Designing a minibinder against a Sporomusa sphaeroides 4VR protein

The target is a 4-vinyl reductase (4VR) domain-containing protein from Sporomusa sphaeroides.

Target sequence: MRQVLREAYGEEQTAALFRRAGQVAGSTFALGRMKLDMGLDAFAAQLQQVFSEEKIGILRLEEFDSATGRFVLTVGEDLGCSGLPVTNEMVCSYDEGFLAGILKEYTGVSYSVKEIDCWANGGRVCRFQGVPGGEGG

Starting binder: NLRDLYRYNYYAVFRAARKFERLVRRRKRGEEVSEEEIEEAKEELIIMIEVAEEIARELRRRRRR

Modelled complex:
Amino acid sequence: MRQVLREAYGEEQTAALFRRAGQVAGSTFALGRMKLDMGLDAFAAQLQQVFSEEKIGILRLEEFDSATGRFVLTVGEDLGCSGLPVTNEMVCSYDEGFLAGILKEYTGVSYSVKEIDCWANGGRVCRFQGVPGGEGG
Amino acid sequence: NLRDLYRYNYYAVFRAARKFERLVRRRKRGEEVSEEEIEEAKEELIIMIEVAEEIARELRRRRRR
Repeated sequence: MRQVLREAYGEEQTAALFRRAGQVAGSTFALGRMKLDMGLDAFAAQLQQVFSEEKIGILRLEEFDSATGRFVLTVGEDLGCSGLPVTNEMVCSYDEGFLAGILKEYTGVSYSVKEIDCWANGGRVCRFQGVPGGEGG
Repeated sequence: NLRDLYRYNYYAVFRAARKFERLVRRRKRGEEVSEEEIEEAKEELIIMIEVAEEIARELRRRRRR
């Protein structure tokens, strides 16, 4: 079997492990730090506030489709993205999981979260898209 | 206090993940990092994830009360 395939496959398994780590961290964060019984606008405001208070990053909700539950948000000054110019495979996967974990606790359904853009302009800003649904749900 | 444990667990999981990622990245750059060291960091991360899953289960139980 080719060495390239082994590295790609090993990197995929590593990304999955990081996503799982993020997911459980996000779940425990939502369950232990947040109030979940509230409407979306209040929840989004709370999420932005707690991200700032815990120094996770500066969260901004850019889009939300109330019919589908799809969202787009950004996190600036993200600890996972800051100061890592080479590769962000672990960072992206962990952050994807973290957001998915929080949203699962809030909505009760699984979210598929994917980083769709990441750029730096004096700081680091990563953009994530989330879509509800998926496994077993 | 269970609320304080979420913070510890959150940072512990993140730190274990970063440790593992740094070792993998060093190996990919051609540095000499032993396979044992990488596997130990991976096992530590898995343990921290499993502990965090147990805490999450307990937190869910308390909120339903």

Every structure and binding effect described here is a computational prediction, not a measurement.

What does Arg25→Met do in the binder's first helix, where the arginine only grazes target Leu84? Predicted affinity increases, and this variant becomes the incumbent, the best design so far. Methionine settles against target Met90, suggesting that this spot suits a flexible, nonpolar side chain.

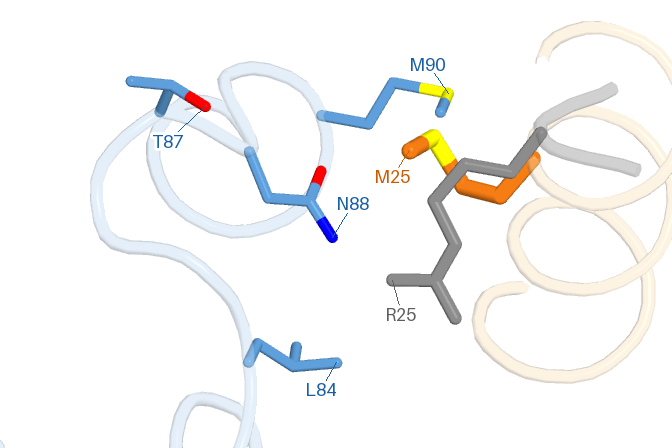
Arg25→Met near target Leu84, Thr87, Asn88 and Met90, with the old side chain gray, the new one orange and target residues blue. The close-ups each come from a single predicted structure, whose polar contacts are dashed; the text counts only contacts that most of the models share.

How do Leu2→Asn and Asn9→Leu in the first helix fare with Lys42→Arg in the second? Of the old residues, only Lys42 has a steady contact, with target Leu17. The variant ranks lower and is dropped. Asn2 skims target Gly32, Leu9 finds no partner, and Arg42 loosens the Leu17 contact, a possible source of the loss.

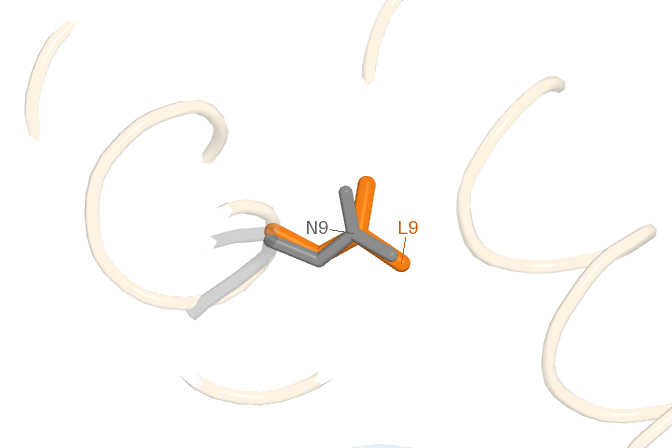
Asn9→Leu, with no target residue close enough to draw.

What about Arg18→Met, where the first-helix arginine brushes target Leu84 and Val91? The variant is predicted to bind more weakly, so Arg18 stays. Methionine makes only glancing contact with target Phe18 and Val91, and the contacts do not explain the decline.

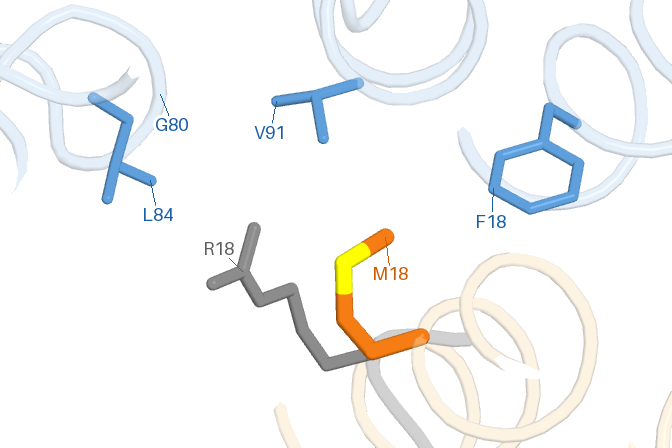
Arg18→Met near target Phe18, Gly80, Leu84 and Val91.

In the second helix, Glu53 forms a salt bridge with target Arg20 and rests on target Val24; what follows from Glu53→Tyr? Predicted affinity decreases sharply, and the substitution is rejected. Tyrosine hardly reaches Val24, and binder Ile49 loses its contact with Arg20. Removing the charge pair is the likely cause, and new contacts near the target's N-terminus do not compensate.

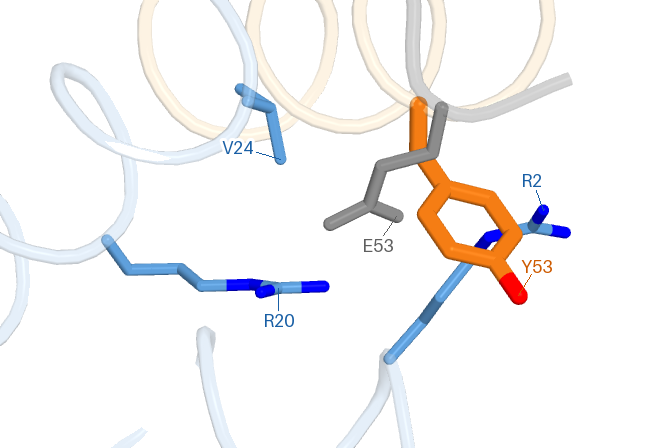
Glu53→Tyr with target Arg2, Arg20 and Val24.

One turn along, how does Ala56→Ser affect a residue lightly touching target Thr28 and Leu31? The ranking is essentially unchanged, and the incumbent stands. Serine's contacts remain faint, though binder Arg60 gains a hydrogen bond to target Ser27. Either small side chain seems to fit.

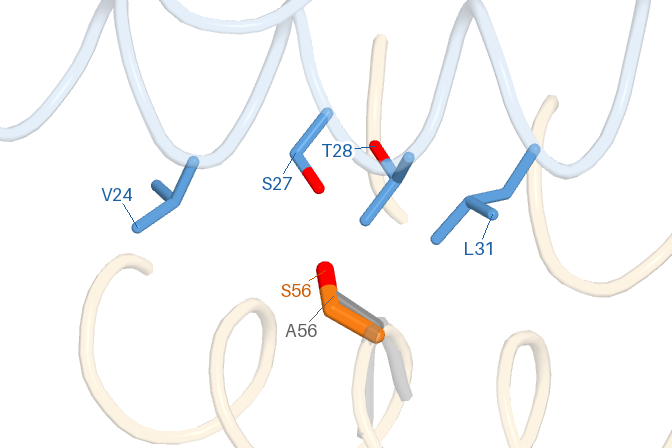
Ala56→Ser among target Val24, Ser27, Thr28 and Leu31.

What do Tyr6→Trp, Tyr11→Pro and Arg18→Gln do to the first helix? Tyr6 lies against target Phe29, Gly32 and Arg33, hydrogen-bonding to Arg33 and Glu54, while Tyr11 grazes target Glu54 and Arg18 grazes Leu84 and Val91. The variant ranks about level and is not kept. Tryptophan covers the same patch and bonds to the Gly32 backbone, perhaps standing in for tyrosine. Pro11 and Gln18 have no lasting contacts.

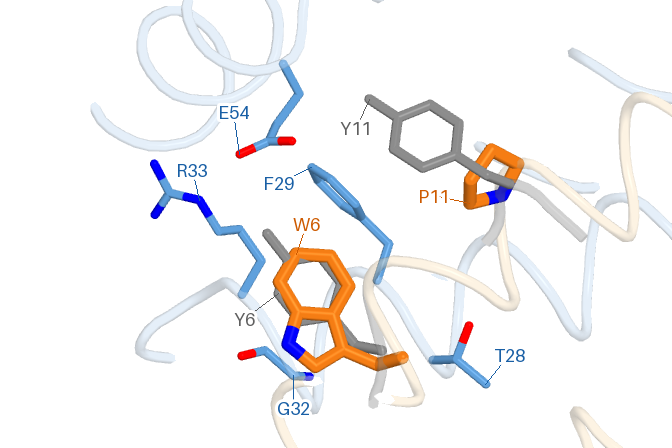
Tyr6→Trp and Tyr11→Pro with target Thr28, Phe29, Gly32, Arg33 and Glu54.

How does the binder respond to Glu21→Asp, Ala52→Asp and Glu53→Lys? Glu21, in the first helix, contacts target Phe18 and Met90 and hydrogen-bonds to Asn88; the other two touch target Val24, with Glu53 also paired to Arg20. The set is predicted to impair binding and is discarded. Asp21 loses the hydrogen bond, Asp52 puts a charge against Val24 and Thr28, and Lys53 cannot pair with arginine. The broken salt bridge is again a suspect, though not the only one.

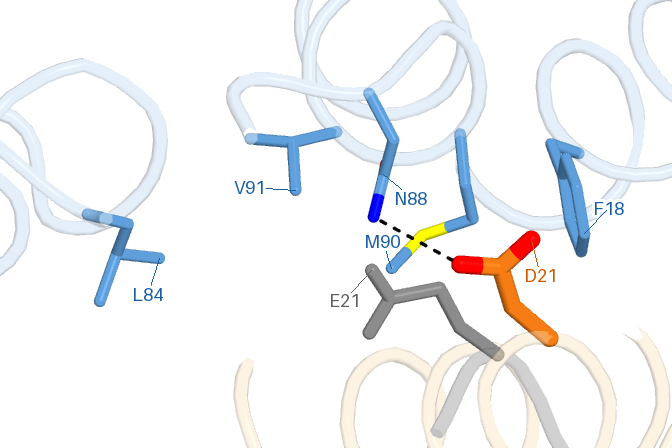
Glu21→Asp near target Phe18, Leu84, Asn88, Met90 and Val91.

What happens with Phe14→Arg, Val24→Leu and Ala56→Ser? In the first helix, Phe14 leans on target Tyr94 and Val24 on target Met90, while Ala56 skims target Thr28 and Leu31. This variant scores above the incumbent and replaces it. Arg14 brushes Tyr94 and the target's Ser82–Leu84 loop, Leu24 keeps Met90, and Ser56 hydrogen-bonds to Thr28. Binder Arg18 also bonds to the target Gly83 backbone. Since Ser56 alone was neutral, the gain probably involves one or both of the others.

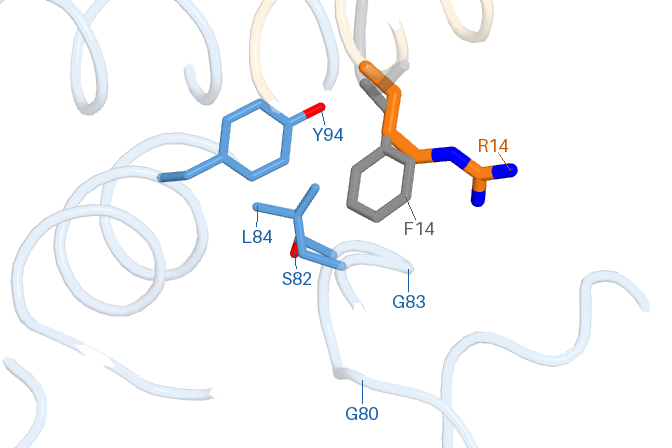
Phe14→Arg beside target Gly80, Ser82, Gly83, Leu84 and Tyr94.

What does Arg18→Met do now that the arginine bonds to target Gly83 and lies along Leu84 and Pro85? Predicted affinity holds about steady, and Arg18 remains. Methionine loses those contacts, but binder Arg7 gains a salt bridge with target Glu54, which may offset them.

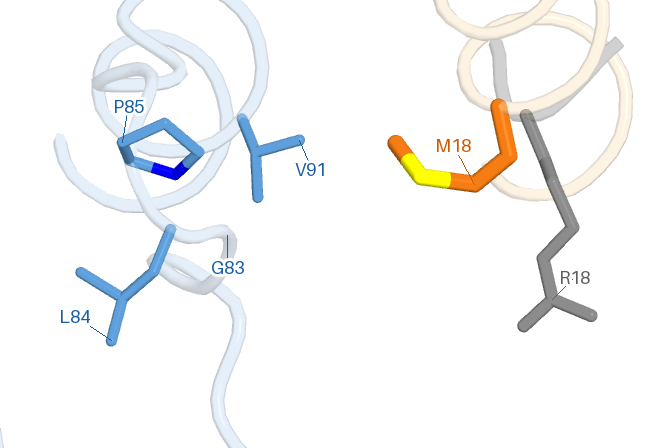
Arg18→Met near target Gly83, Leu84, Pro85 and Val91.

Where do the first-helix substitutions Tyr6→Ala, Val13→Ile and Glu21→Leu lead? Tyr6 covers target Phe29, Gly32 and Arg33; Val13 meets target Ala21 and Val24; Glu21 contacts target Phe18, Met90 and Val91 and bonds to Asn88. The variant is predicted to bind more tightly and becomes the incumbent. Ala6 makes a backbone hydrogen bond with target Thr28, Ile13 also reaches target Ala25, and Leu21 nestles among Phe18, Leu84 and Met90. Binder Leu24 and Met25 shift from Met90 to Phe18 and Pro85, respectively. Better nonpolar packing is a plausible reason, though no single substitution can be credited.

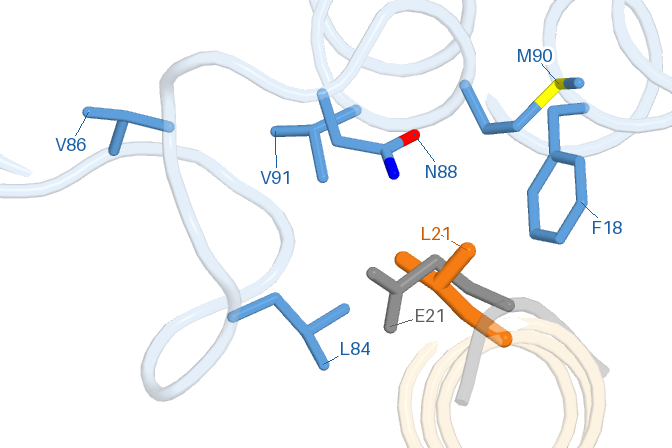
Glu21→Leu among target Phe18, Leu84, Val86, Asn88, Met90 and Val91.

What is the effect of Arg3→Tyr, Met25→Gly and Arg60→Lys? Arg3, early in the first helix, bonds to the target Leu31 backbone, and Met25 rests on target Pro85. Arg60, late in the second, engages target Ser27, Leu31 and Glu105. Predicted affinity decreases, so none is kept. Tyr3 loses the hydrogen bond, Gly25 loses the packing, and Lys60 keeps the Glu105 salt bridge but sits near the like charge of target Lys104. Any of these could contribute.

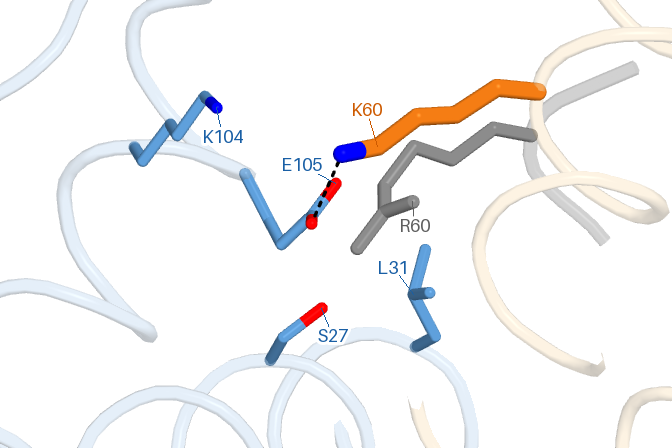
Arg60→Lys with target Ser27, Leu31, Lys104 and Glu105.

How do Arg3→Lys, Ala6→Glu and Tyr10→Val compare? Arg3 and Ala6 hydrogen-bond to target Leu31 and Thr28, and Tyr10, also in the first helix, fits against target Ala25, Phe29 and Phe98. The variant scores below the incumbent and is set aside. Lys3 only grazes target Gly32, Glu6 presses on Thr28 and Gly32, and Val10 touches Thr28 and Phe29 but misses Phe98. The lost hydrogen bonds or the new charge may be responsible.

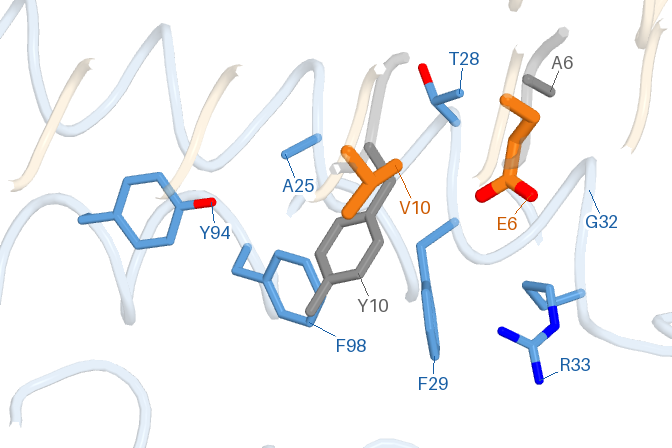
Tyr10→Val and Ala6→Glu with target Ala25, Thr28, Phe29, Gly32, Arg33, Tyr94 and Phe98.

What comes of Tyr10→Phe, Arg14→Met and Glu50→Ile? Tyr10 occupies the same nonpolar patch, Arg14 skims target Glu54, Gly80 and Tyr94, and second-helix Glu50 skims target Arg20. The variant ranks lower and is not adopted. Phe10 keeps tyrosine's partners, Met14 stays peripheral, and Ile50 has no steady contact. These contacts offer little explanation, although binder Ala6 and Met25 lose their holds on the target.

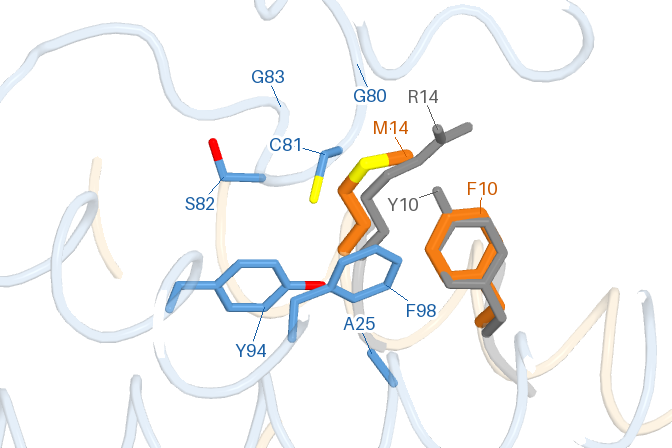
Tyr10→Phe and Arg14→Met with target Ala25, the Gly80–Gly83 loop, Tyr94 and Phe98.

What if Tyr10→Phe comes with Leu24→Ile and Ile49→Ala? Tyr10 touches target Ala25, Phe29 and Phe98, Leu24 touches target Phe18, and second-helix Ile49 spans target Arg20, Ala21 and Val24. The combination is predicted to impair binding, and the incumbent stays. Phe10 trades Ala25 for target Glu54 and Ile56, Ile24 moves to Met90, and Ala49 retains only Ala21. Thinner packing at position 49 is one likely cost.

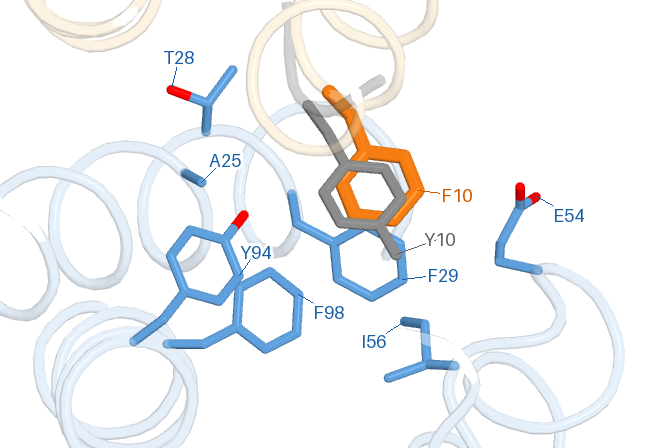
Tyr10→Phe with target Ala25, Thr28, Phe29, Glu54, Ile56, Tyr94 and Phe98.

How do the neighboring substitutions Asn9→Leu, Tyr10→Val and Tyr11→Met fare? Asn9 brushes target Thr28, Tyr10 fills its nonpolar patch, and Tyr11 hydrogen-bonds to target Glu54. Predicted affinity is little changed, and the variant is not carried forward. Leu9 and Met11 find no partners, while Val10 touches Thr28 and Phe29. Neither tyrosine appears essential, though a new bond from binder Ser56 to Thr28 may compensate.

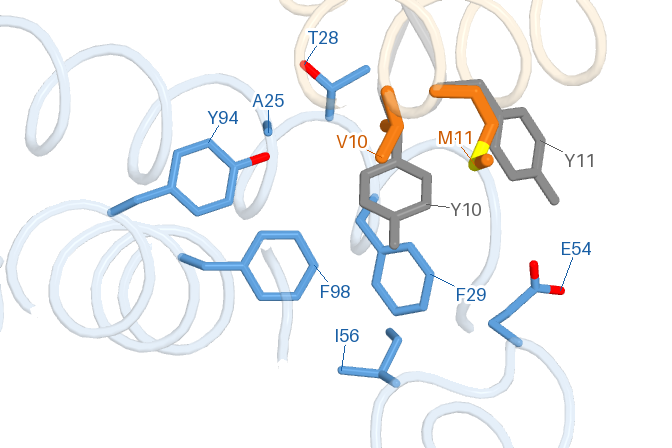
Tyr10→Val and Tyr11→Met with target Ala25, Thr28, Phe29, Glu54, Ile56, Tyr94 and Phe98.

What do Arg14→Glu, Arg18→Met and Leu59→Ile bring? Arg14 grazes target Glu54, Gly80 and Tyr94, Arg18 bonds to the target Ser82 backbone and lies on Leu84, and second-helix Leu59 rests on target Leu31. The variant ranks about even, leaving the incumbent in place. Glu14 brushes Tyr94, Met18 loses contact, and Ile59 keeps Leu31. Neither arginine seems to contribute much here.

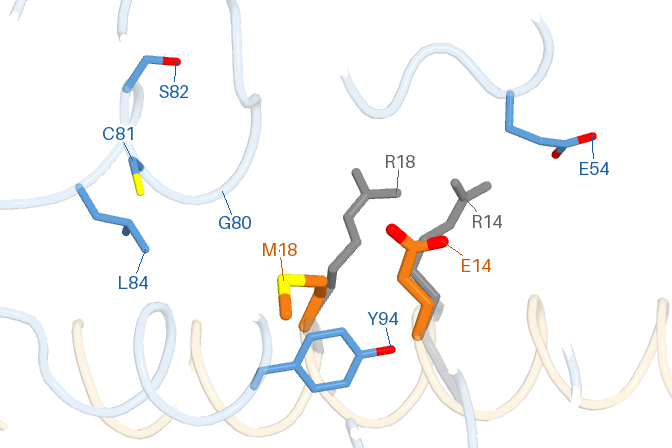
Arg18→Met and Arg14→Glu with target Glu54, Gly80, Cys81, Ser82, Leu84 and Tyr94.

The best design overall carries Tyr6→Ala, Val13→Ile, Phe14→Arg, Glu21→Leu, Val24→Leu, Arg25→Met and Ala56→Ser. It ranks far higher than the start, and its interface is predicted with confidence.

Final binder: NLRDLARYNYYAIRRAARKFLRLLMRRKRGEEVSEEEIEEAKEELIIMIEVAEEISRELRRRRRR

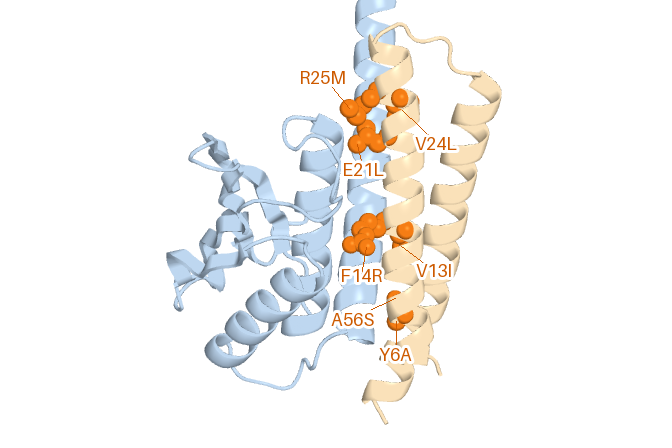
The final complex, with the target pale blue, the binder pale orange and side chains that differ from the start as orange spheres.

Against this target, the predictions favor a nonpolar core with charged anchors. Binder positions 21, 24 and 25 suit leucine or methionine, facing target Phe18, Leu84, Pro85 and Met90, although only Met25 was tested alone. Isoleucines at binder positions 13 and 49 cover target Ala21 and Val24, a small Ala6 sits by target Thr28, and Tyr10 meets target Phe29 and Phe98, with valine tolerated there in one combination. The best-supported anchor is binder Glu53, paired with target Arg20. Binder Arg3 and Arg60, holding the target's Leu31 backbone and Glu105, also look worth keeping, while positions 11, 14 and 18 appear more permissive.

The predictions most clearly disfavor giving up the negative charge at binder position 53. On evidence from combined substitutions, they also argue against shrinking positions 25 or 49 and placing acids at 6 or 52. Nonpolar side chains that never settle on the target, as at 9, 18 and 50, show no predicted benefit.